A binder lying across a β-sheet has to cover exposed nonpolar side chains while accommodating the charged groups beside them. This site on the ATP synthase epsilon chain from Acidobacteriota posed that problem, with valine, leucine, proline and phenylalanine bordered by glutamate, arginine and lysine.

Target sequence: MPERIHLEVVTPERKVFEADVERVEVPGLDGELGILPGHTELVSLLKPAGLLTYHIGNDTGEMAISDGFVEVSADRVTVLANKATRPEDIDLPRALRTKEQAEQQMQRALADPDADIGRAAVELERASFEVQIAERSR

Starting binder, a 70-residue miniprotein of three helices: SNDFFDKTKRWIEVINDDEGVTEEELEEVKEEIKDQIEEIDEDPQFKDPEVKEAVERLLERYEKKIEEFQ

Here is the predicted structure of the unmutated complex.
Amino acid sequence: MPERIHLEVVTPERKVFEADVERVEVPGLDGELGILPGHTELVSLLKPAGLLTYHIGNDTGEMAISDGFVEVSADRVTVLANKATRPEDIDLPRALRTKEQAEQQMQRALADPDADIGRAAVELERASFEVQIAERSR
Amino acid sequence: SNDFFDKTKRWIEVINDDEGVTEEELEEVKEEIKDQIEEIDEDPQFKDPEVKEAVERLLERYEKKIEEFQ
Repeated sequence: MPERIHLEVVTPERKVFEADVERVEVPGLDGELGILPGHTELVSLLKPAGLLTYHIGNDTGEMAISDGFVEVSADRVTVLANKATRPEDIDLPRALRTKEQAEQQMQRALADPDADIGRAAVELERASFEVQIAERSR
Repeated sequence: SNDFFDKTKRWIEVINDDEGVTEEELEEVKEEIKDQIEEIDEDPQFKDPEVKEAVERLLERYEKKIEEFQ
């Protein structure tokens, strides 16, 4: 068994992170997925918002992930995400404004039978998570 | 652009939920993935060559999984 598996975290704009890691945990749609070297191959959706965590020795790294999916092969894990941001790099004032806007959109959707409540709920979940993670790292 | 992620979300949901998926839906998803792979080099949302390669690799892997479903 290899000691490490190669992790790539990619957005449409760039490869955000790349390293050989001992373990990576990704926010799978059906629950957290813990991936170790030699993991069974899979492709899975990620939650609209969640935390990717990786481990190298005694060090742990984290990234807030918005939308995406993970592909696991025998020697590689690739996360393709719409947005991937370290908690300390999240712009808290912007995240707060986005959360307020999402809250207002959700209130309007609750009152409007033609509104897409599902989309409004997902956007609120995403914005709330970003604020939560940004506040945690301050 | 986030149309790509909306499409991939639907593709993966369709493929992983085979209890509610018809063969017609599987063929539609397979064709949509194939079209995306053919268009990846010209897609303006993927600017970095390393990103394009990673996306193409992921999509080809998923196209192959669909073929295994028959």

Structures and outcomes alike were computed rather than measured, with each effect on binding inferred from a modelled interface.

At the start, the binder's helix 1 lay against target Pro12, Val43, Leu45, Phe69 and Leu80. Helix 3 ran from target Val10 and Lys15 across to Glu71 and Glu41. All substitutions were in the binder, and each mutant was made from the running best and compared with it.

## Mutant 1: positions 8 and 47

The first mutant had alanine in place of Thr8 and glutamine in place of Lys47. Thr8, in helix 1, rested on target Phe69, while the loop residue Lys47 grazed target Pro12. The pair ranked better and became the running best. Both contacts persisted. A methyl group may suit the aromatic ring better than a hydroxyl-bearing side chain, but neither substitution was tested alone.

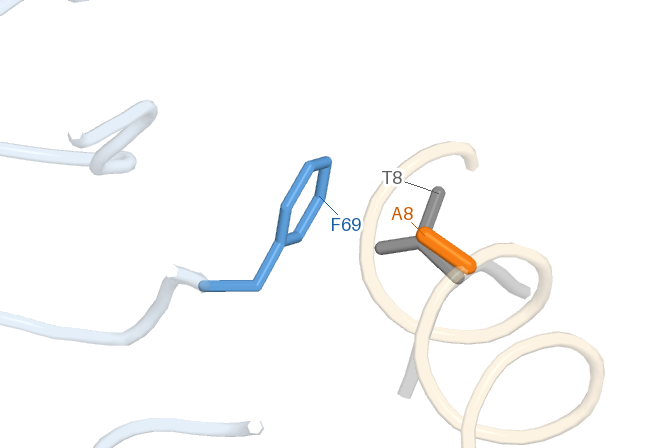
Alanine (orange) in place of Thr8 (gray), with target Phe69 (blue). In every panel, a dashed line is a polar contact in that particular model; some don't hold up in repeat predictions, and the text doesn't count them.

## Mutant 2: position 65

Leucine was put in place of Lys65, a helix 3 residue with no lasting target contact. Predicted binding was essentially unchanged, so lysine stayed. The leucine reached target Val43, but that extra nonpolar contact apparently added little.

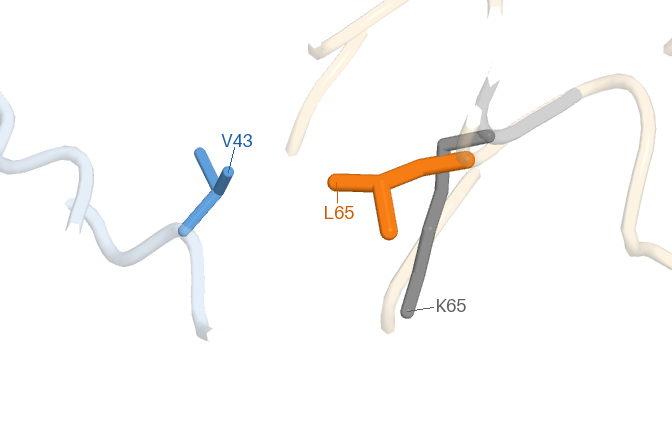
Leucine in place of Lys65, with target Val43.

## Mutant 3: position 5

Valine went in place of Phe5, whose ring reached from helix 1 to target Pro12, Gly68, Leu80, Ala81 and Asn82. The mutant ranked about the same and was not kept. Valine retained only target Pro12 and Asn82. Binder Lys9 gained a salt bridge to target Asp67, perhaps offsetting the lost packing, although binder Asp6 also approached that negative charge.

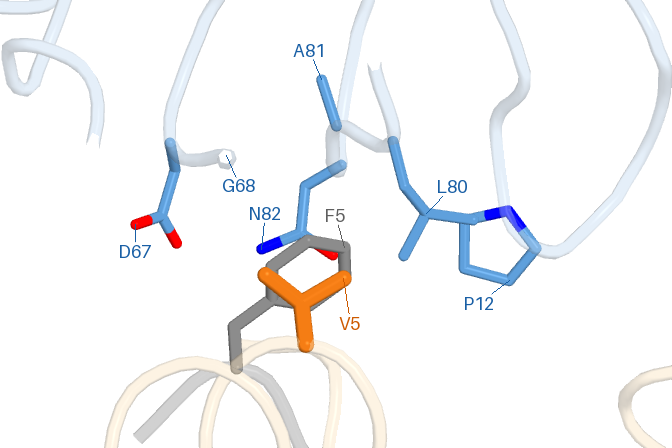
Valine in place of Phe5, with target Pro12, Asp67, Leu80 and Asn82.

## Mutant 4: positions 57 and 58

Helix 3 received leucine in place of Arg57 and alanine in place of Leu58. Arg57 paired with target Glu8 while lying against the like-charged target Arg76, and Leu58 touched target Glu71, Thr78 and Leu80. The change was computed to be neutral, and the running best stood. Leu57 only brushed target Arg76, and Ala58 target Glu71. Relief of charge repulsion may have balanced the lost interactions.

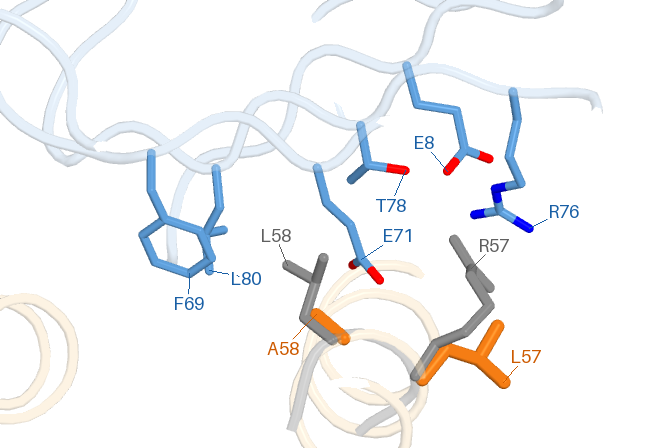
Leucine in place of Arg57 and alanine in place of Leu58, with target Glu8, Glu71, Arg76 and Leu80.

## Mutant 5: position 61

Valine was tried in place of Arg61, which formed salt bridges from helix 3 to target Glu41 and Glu71. Predicted binding was far stronger, making this the running best. Valine lay against target Glu71, binder Ile15 reached target Val43, and binder Phe5 exchanged target Gly68 for Asp67. Exposed salt bridges often barely repay the cost of shedding water, and a compact side chain may have let the helices settle more closely.

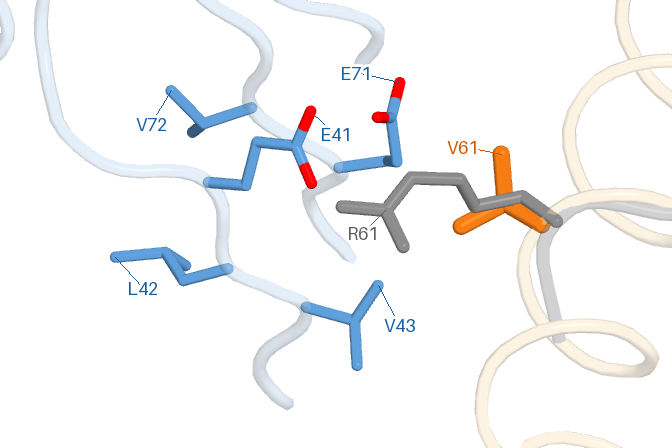
Valine in place of Arg61, with target Glu41, Val43 and Glu71.

## Mutant 6: positions 5 and 16

This mutant combined tyrosine in place of Phe5 with lysine in place of Asn16, both in helix 1. Phe5 sat among target Pro12, Asp67, Phe69, Leu80, Ala81 and Asn82, and Asn16 hydrogen-bonded to the backbone of target Val43. It ranked far worse and was dropped. Tyrosine touched only target Asp67, Gly68 and Phe69, lysine lost the hydrogen bond, and binder Ile15 left target Val43. Either substitution could have unseated the helix.

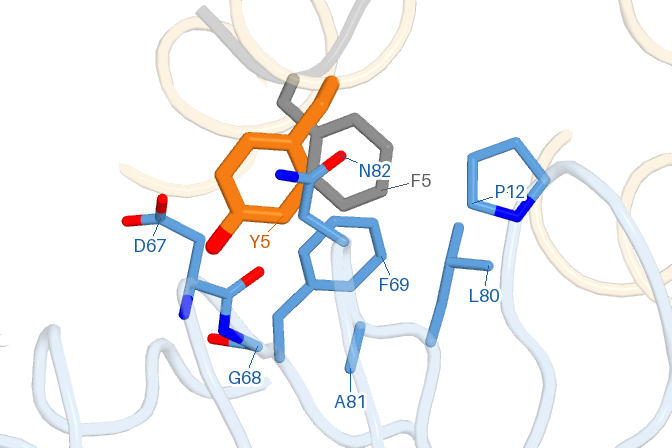
Tyrosine in place of Phe5, with target Pro12, Asp67, Gly68, Phe69 and Leu80.

## Mutant 7: position 16

Arginine in place of Asn16 altered only the residue bonded to the backbone of target Val43. It was computed to be strongly unfavorable, and asparagine stayed. Arginine kept that bond, added another to target Ser44 and formed a salt bridge with target Asp30. However, binder Glu13 and Ile15 came away from target Leu45 and Val43, suggesting that accommodating the long side chain cost neighbouring packing.

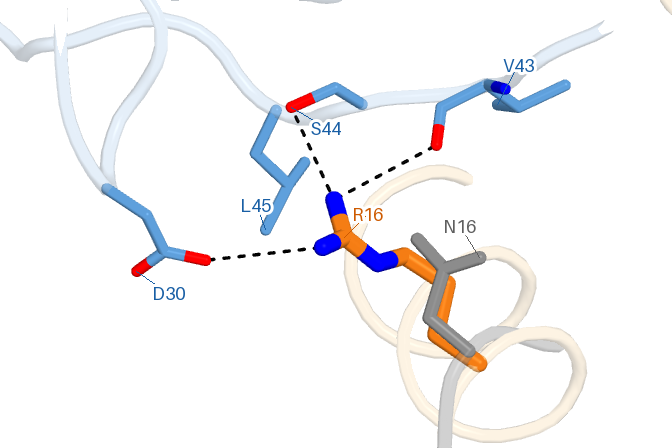
Arginine in place of Asn16, with target Asp30, Val43, Ser44 and Leu45.

## Mutant 8: positions 54 and 61

Histidine went in place of Ala54 and methionine in place of Val61, helix 3 residues that touched target Val10 and Glu71, respectively. By the model, this mutant was much less likely to bind, and it was discarded. Histidine met target Thr78 instead, while methionine met target Val43, which binder Ile15 no longer reached. Extra bulk at either position may have disturbed the fit.

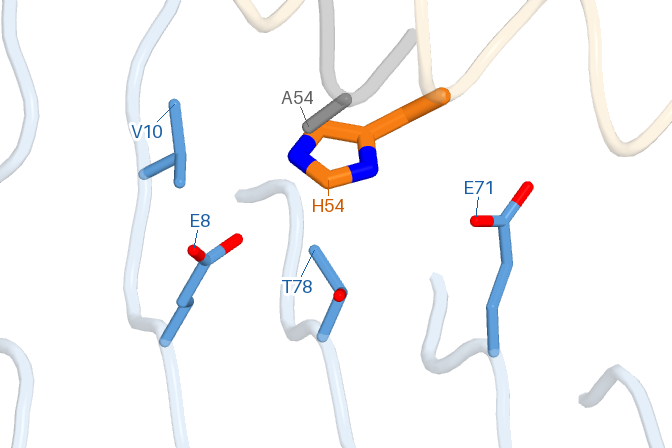
Histidine in place of Ala54, with the old binder laid onto the new pose and target Glu8, Val10, Glu71 and Thr78 drawn.

## Mutant 9: position 48

Tryptophan was put in place of Asp48, a loop residue that skimmed target Glu13 and Arg14. Predicted binding weakened, so aspartate remained. Tryptophan hydrogen-bonded to the backbone of target Glu13 and lay against target Arg14 and Lys15. The binder shifted, though, separating its Phe5 from target Phe69 and its Ile15 from target Val43. Gains at the edge probably came at the centre's expense.

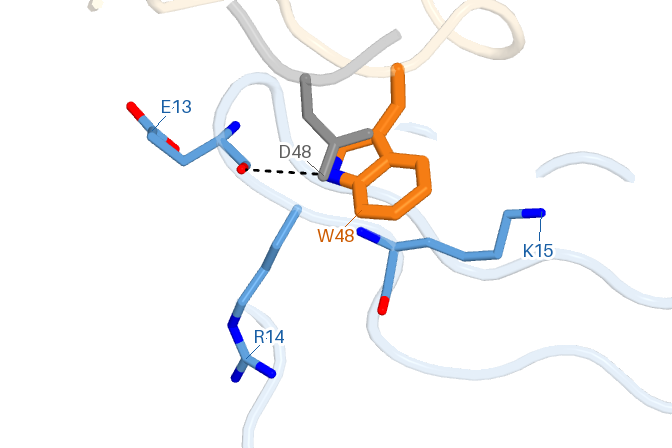
Tryptophan in place of Asp48, with target Glu13, Arg14 and Lys15.

## Mutant 10: position 34

Glutamate in place of Lys34 reversed a charge on helix 2, at a position with no persistent target contact. The ranking hardly moved, and the substitution was left behind. Glutamate found no partner either, which probably explains the indifference.

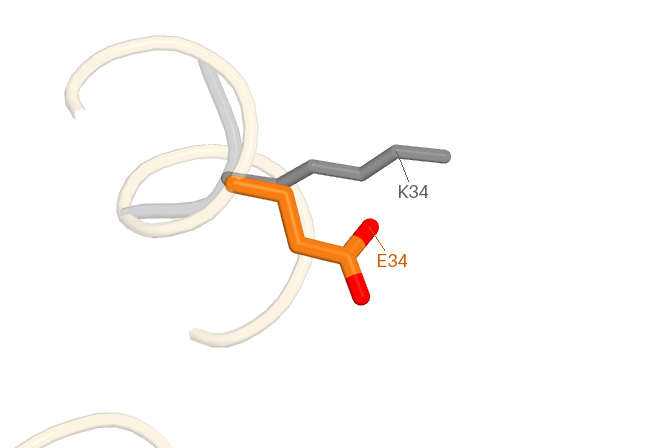
Glutamate in place of Lys34, with no target residue near enough to draw.

## Mutant 11: positions 8 and 61

Threonine in place of Ala8 and arginine in place of Val61 restored two starting residues. The alanine had touched target Phe69, and the valine target Glu71. The reversal was expected to reduce affinity greatly and was not adopted. Threonine kept its contact and both arginine salt bridges returned, but binder Glu13 and Ile15 lost target Leu45 and Val43. Mutant 5 points to arginine as the likely main cause.

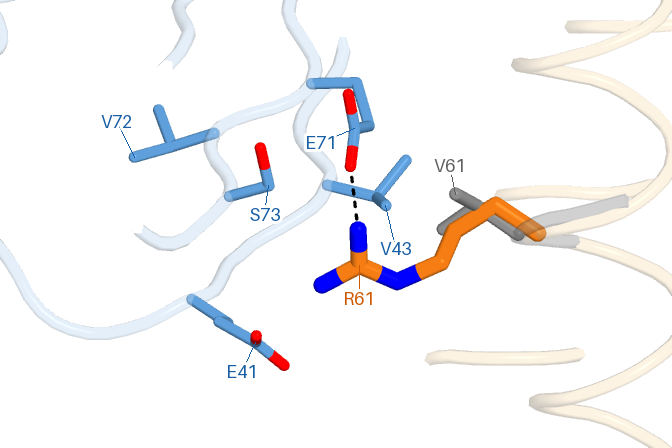
Arginine in place of Val61, with target Glu41, Val43 and Glu71.

## Mutant 12: position 64

Arginine went in place of Lys64, a helix 3 residue without a regular target partner. Predicted binding stayed level, leaving the running best as it was. Binder Arg64 and Lys65 both formed salt bridges with target Glu41, perhaps too exposed to water to contribute much.

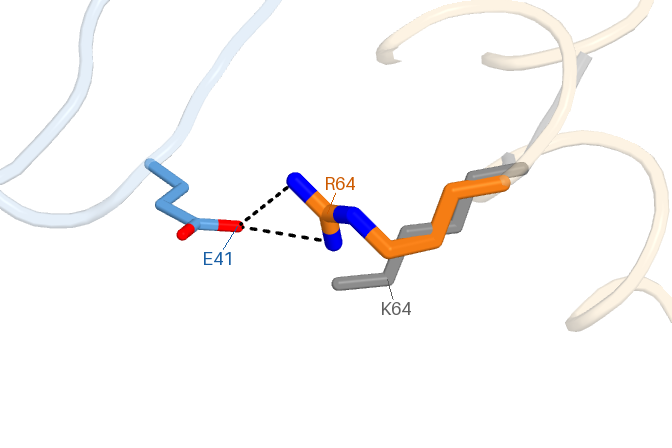
Arginine in place of Lys64, with target Glu41.

## Mutant 13: positions 64 and 69

Arginine in place of Lys64 was now joined by leucine in place of the binder's own Phe69, near the end of helix 3. Neither old residue consistently touched the target. The combination was computed to be favorable and became the running best. Both salt bridges to target Glu41 reappeared, while Leu69 made no lasting contact. Comparison with mutant 12 implicates the leucine, alone or together with arginine, but the contacts do not explain how.

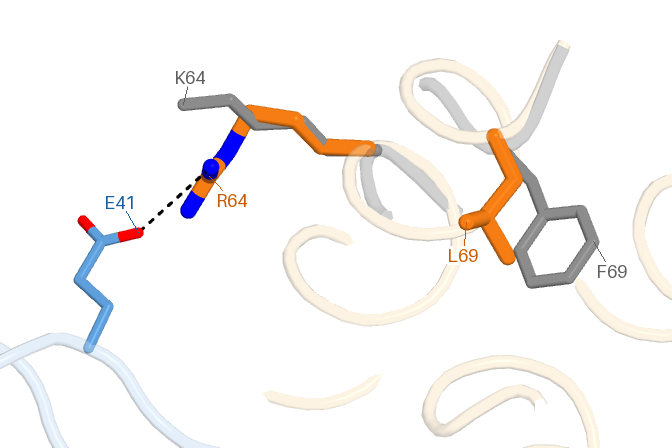
Arginine in place of Lys64 and leucine in place of binder Phe69, with target Glu41.

## Mutant 14: positions 46 and 61

This mutant carried aspartate in place of Phe46, a loop residue resting on target Pro12, and asparagine in place of Val61, beside target Glu71. Predicted binding was far weaker, and neither was kept. Asp46 lost the proline contact, while Asn61 hydrogen-bonded to target Glu71. Lost aromatic packing, the cost of burying an amide, or both could have been responsible.

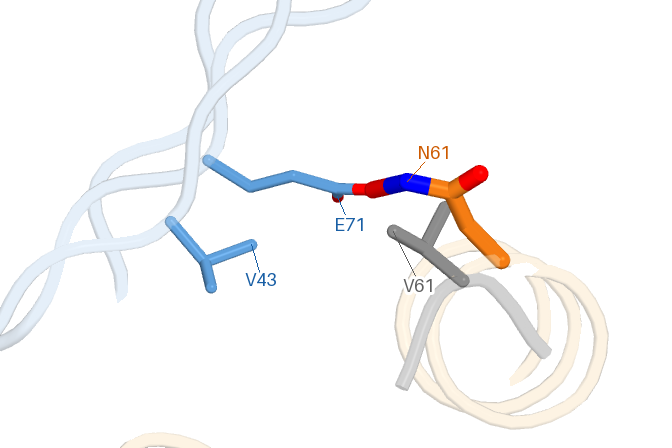
Asparagine in place of Val61, with target Val43 and Glu71.

## Mutant 15: positions 1 and 16

Tryptophan went in place of Ser1, which had no settled contact, and serine in place of Asn16, which bonded to the backbone of target Val43. The pair ranked far worse and was set aside. Trp1 covered target Pro12 and Leu80, possibly competing with binder Phe5, which lost the proline. Serine, perhaps too short, missed the hydrogen bond, and binder Glu13 and Ile15 lost their packing.

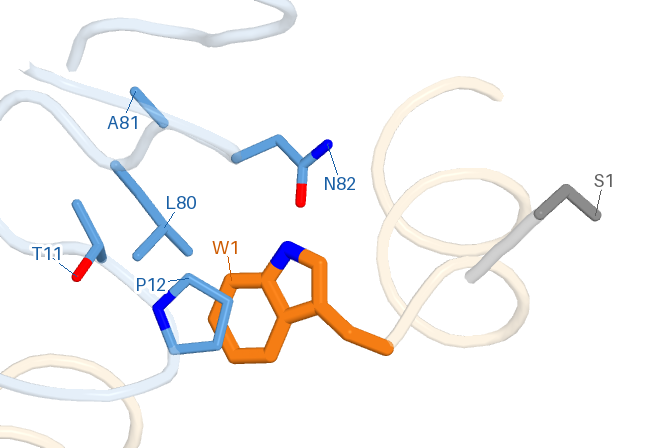
Tryptophan in place of Ser1, with the old binder laid onto the new pose and target Pro12, Leu80 and Asn82 drawn.

## Mutant 16: positions 2 and 5

Lysine was put in place of Asn2, which grazed target Asn82, and leucine in place of Phe5, which touched target Pro12, Phe69, Leu80, Ala81 and Asn82. The model made this mutant less likely to bind, so the running best stood. Lysine found no partner, and leucine missed target Ala81. Since valine had been tolerated at position 5 in an earlier design, losing the ring was not clearly the cause.

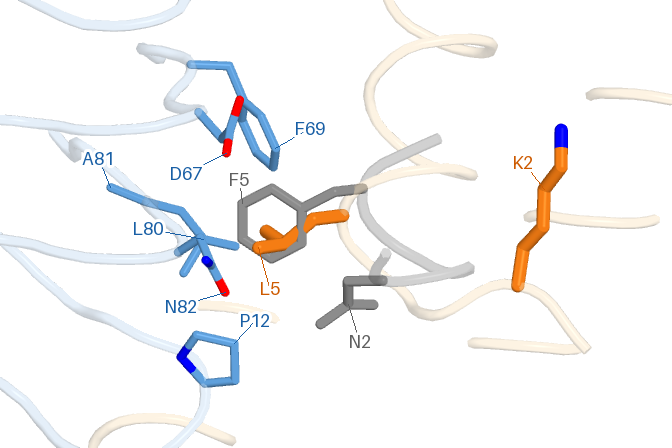
Lysine in place of Asn2 and leucine in place of Phe5, with target Pro12, Phe69, Leu80, Ala81 and Asn82.

## Mutant 17: positions 4 and 50

Isoleucine in place of Phe4 accompanied aspartate in place of Glu50. The old residues lay against target Leu80 and Lys15, from helices 1 and 3 respectively. Together the substitutions were expected to reduce affinity, and they were dropped. Ile4 met target Phe69 instead, and Asp50 scarcely reached the lysine. Binder Leu58 also lost target Leu80, so poorer coverage there may have mattered.

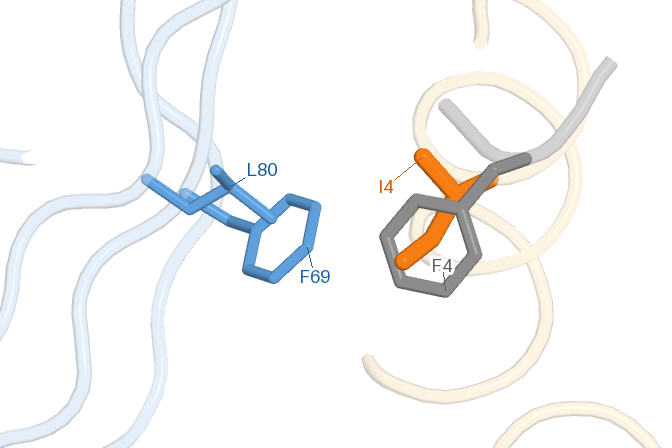
Isoleucine in place of Phe4, with target Phe69 and Leu80.

## Mutant 18: position 13

Leucine went in place of the binder's Glu13, which leaned from helix 1 onto target Leu45. The computed effect was negligible, and glutamate stayed. Leucine made the same contact, suggesting that glutamate's methylene groups already supplied enough nonpolar surface.

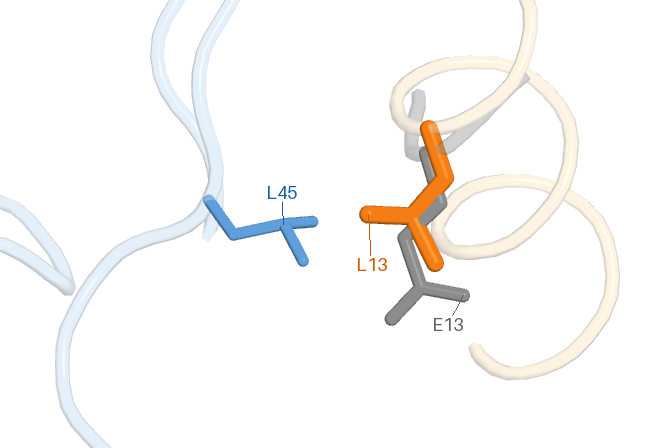
Leucine in place of binder Glu13, with target Leu45.

## Mutant 19: position 50

Lysine in place of Glu50 reversed the charge lying against target Lys15. The mutant ranked level with the running best and was not retained. Lys50 barely reached the target lysine, implying that this peripheral contact contributed little.

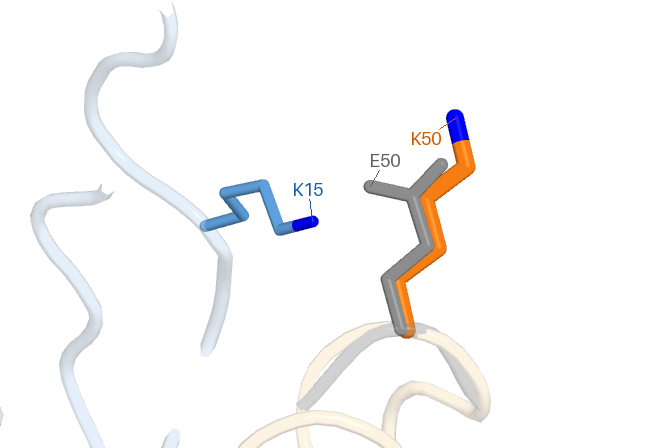
Lysine in place of Glu50, with target Lys15.

## What the target wants from a binder

The overall best was mutant 13, carrying Ala8, Gln47, Val61, Arg64 and Leu69. It ranked far better than the start, and its interface was predicted with confidence.

Final sequence: SNDFFDKAKRWIEVINDDEGVTEEELEEVKEEIKDQIEEIDEDPQFQDPEVKEAVERLLEVYERKIEELQ

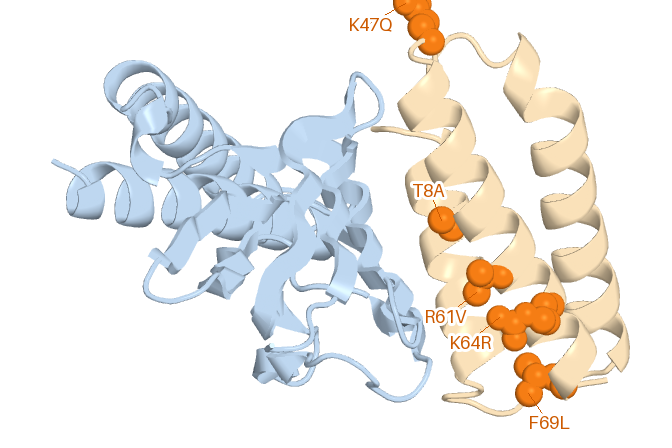
The final complex, with the target pale blue, the binder pale orange and side chains that differ from the start as orange spheres.

The predictions favored close nonpolar coverage of the sheet. Binder Phe4, Phe5, Phe46, Val51, Ala54 and Leu58 covered the patch formed by target Val10, Pro12 and Leu80. Binder Ala8, Ile12, Ile15 and Tyr62 covered the patch formed by target Val43, Leu45 and Phe69. The clearest preferences were compact, nonpolar valine over arginine at binder position 61, and asparagine at position 16, where a modest amide bonded to the target backbone. At the rim, binder Arg57 paired with target Glu8, and binder Arg64 and Lys65 with target Glu41, although none of these bridges was shown to be essential.

The predictions argued against long side chains at binder positions 16 and 61 and against tryptophan at 48. With less certainty, because the substitutions came in pairs, they also disfavored bulk at 54, tyrosine at 5 and the loss of Phe4 or Phe46. Above all, they favored preserving the packing of helix 1, often signalled by binder Ile15 resting on target Val43, over adding salt bridges or hydrogen bonds that disturbed it.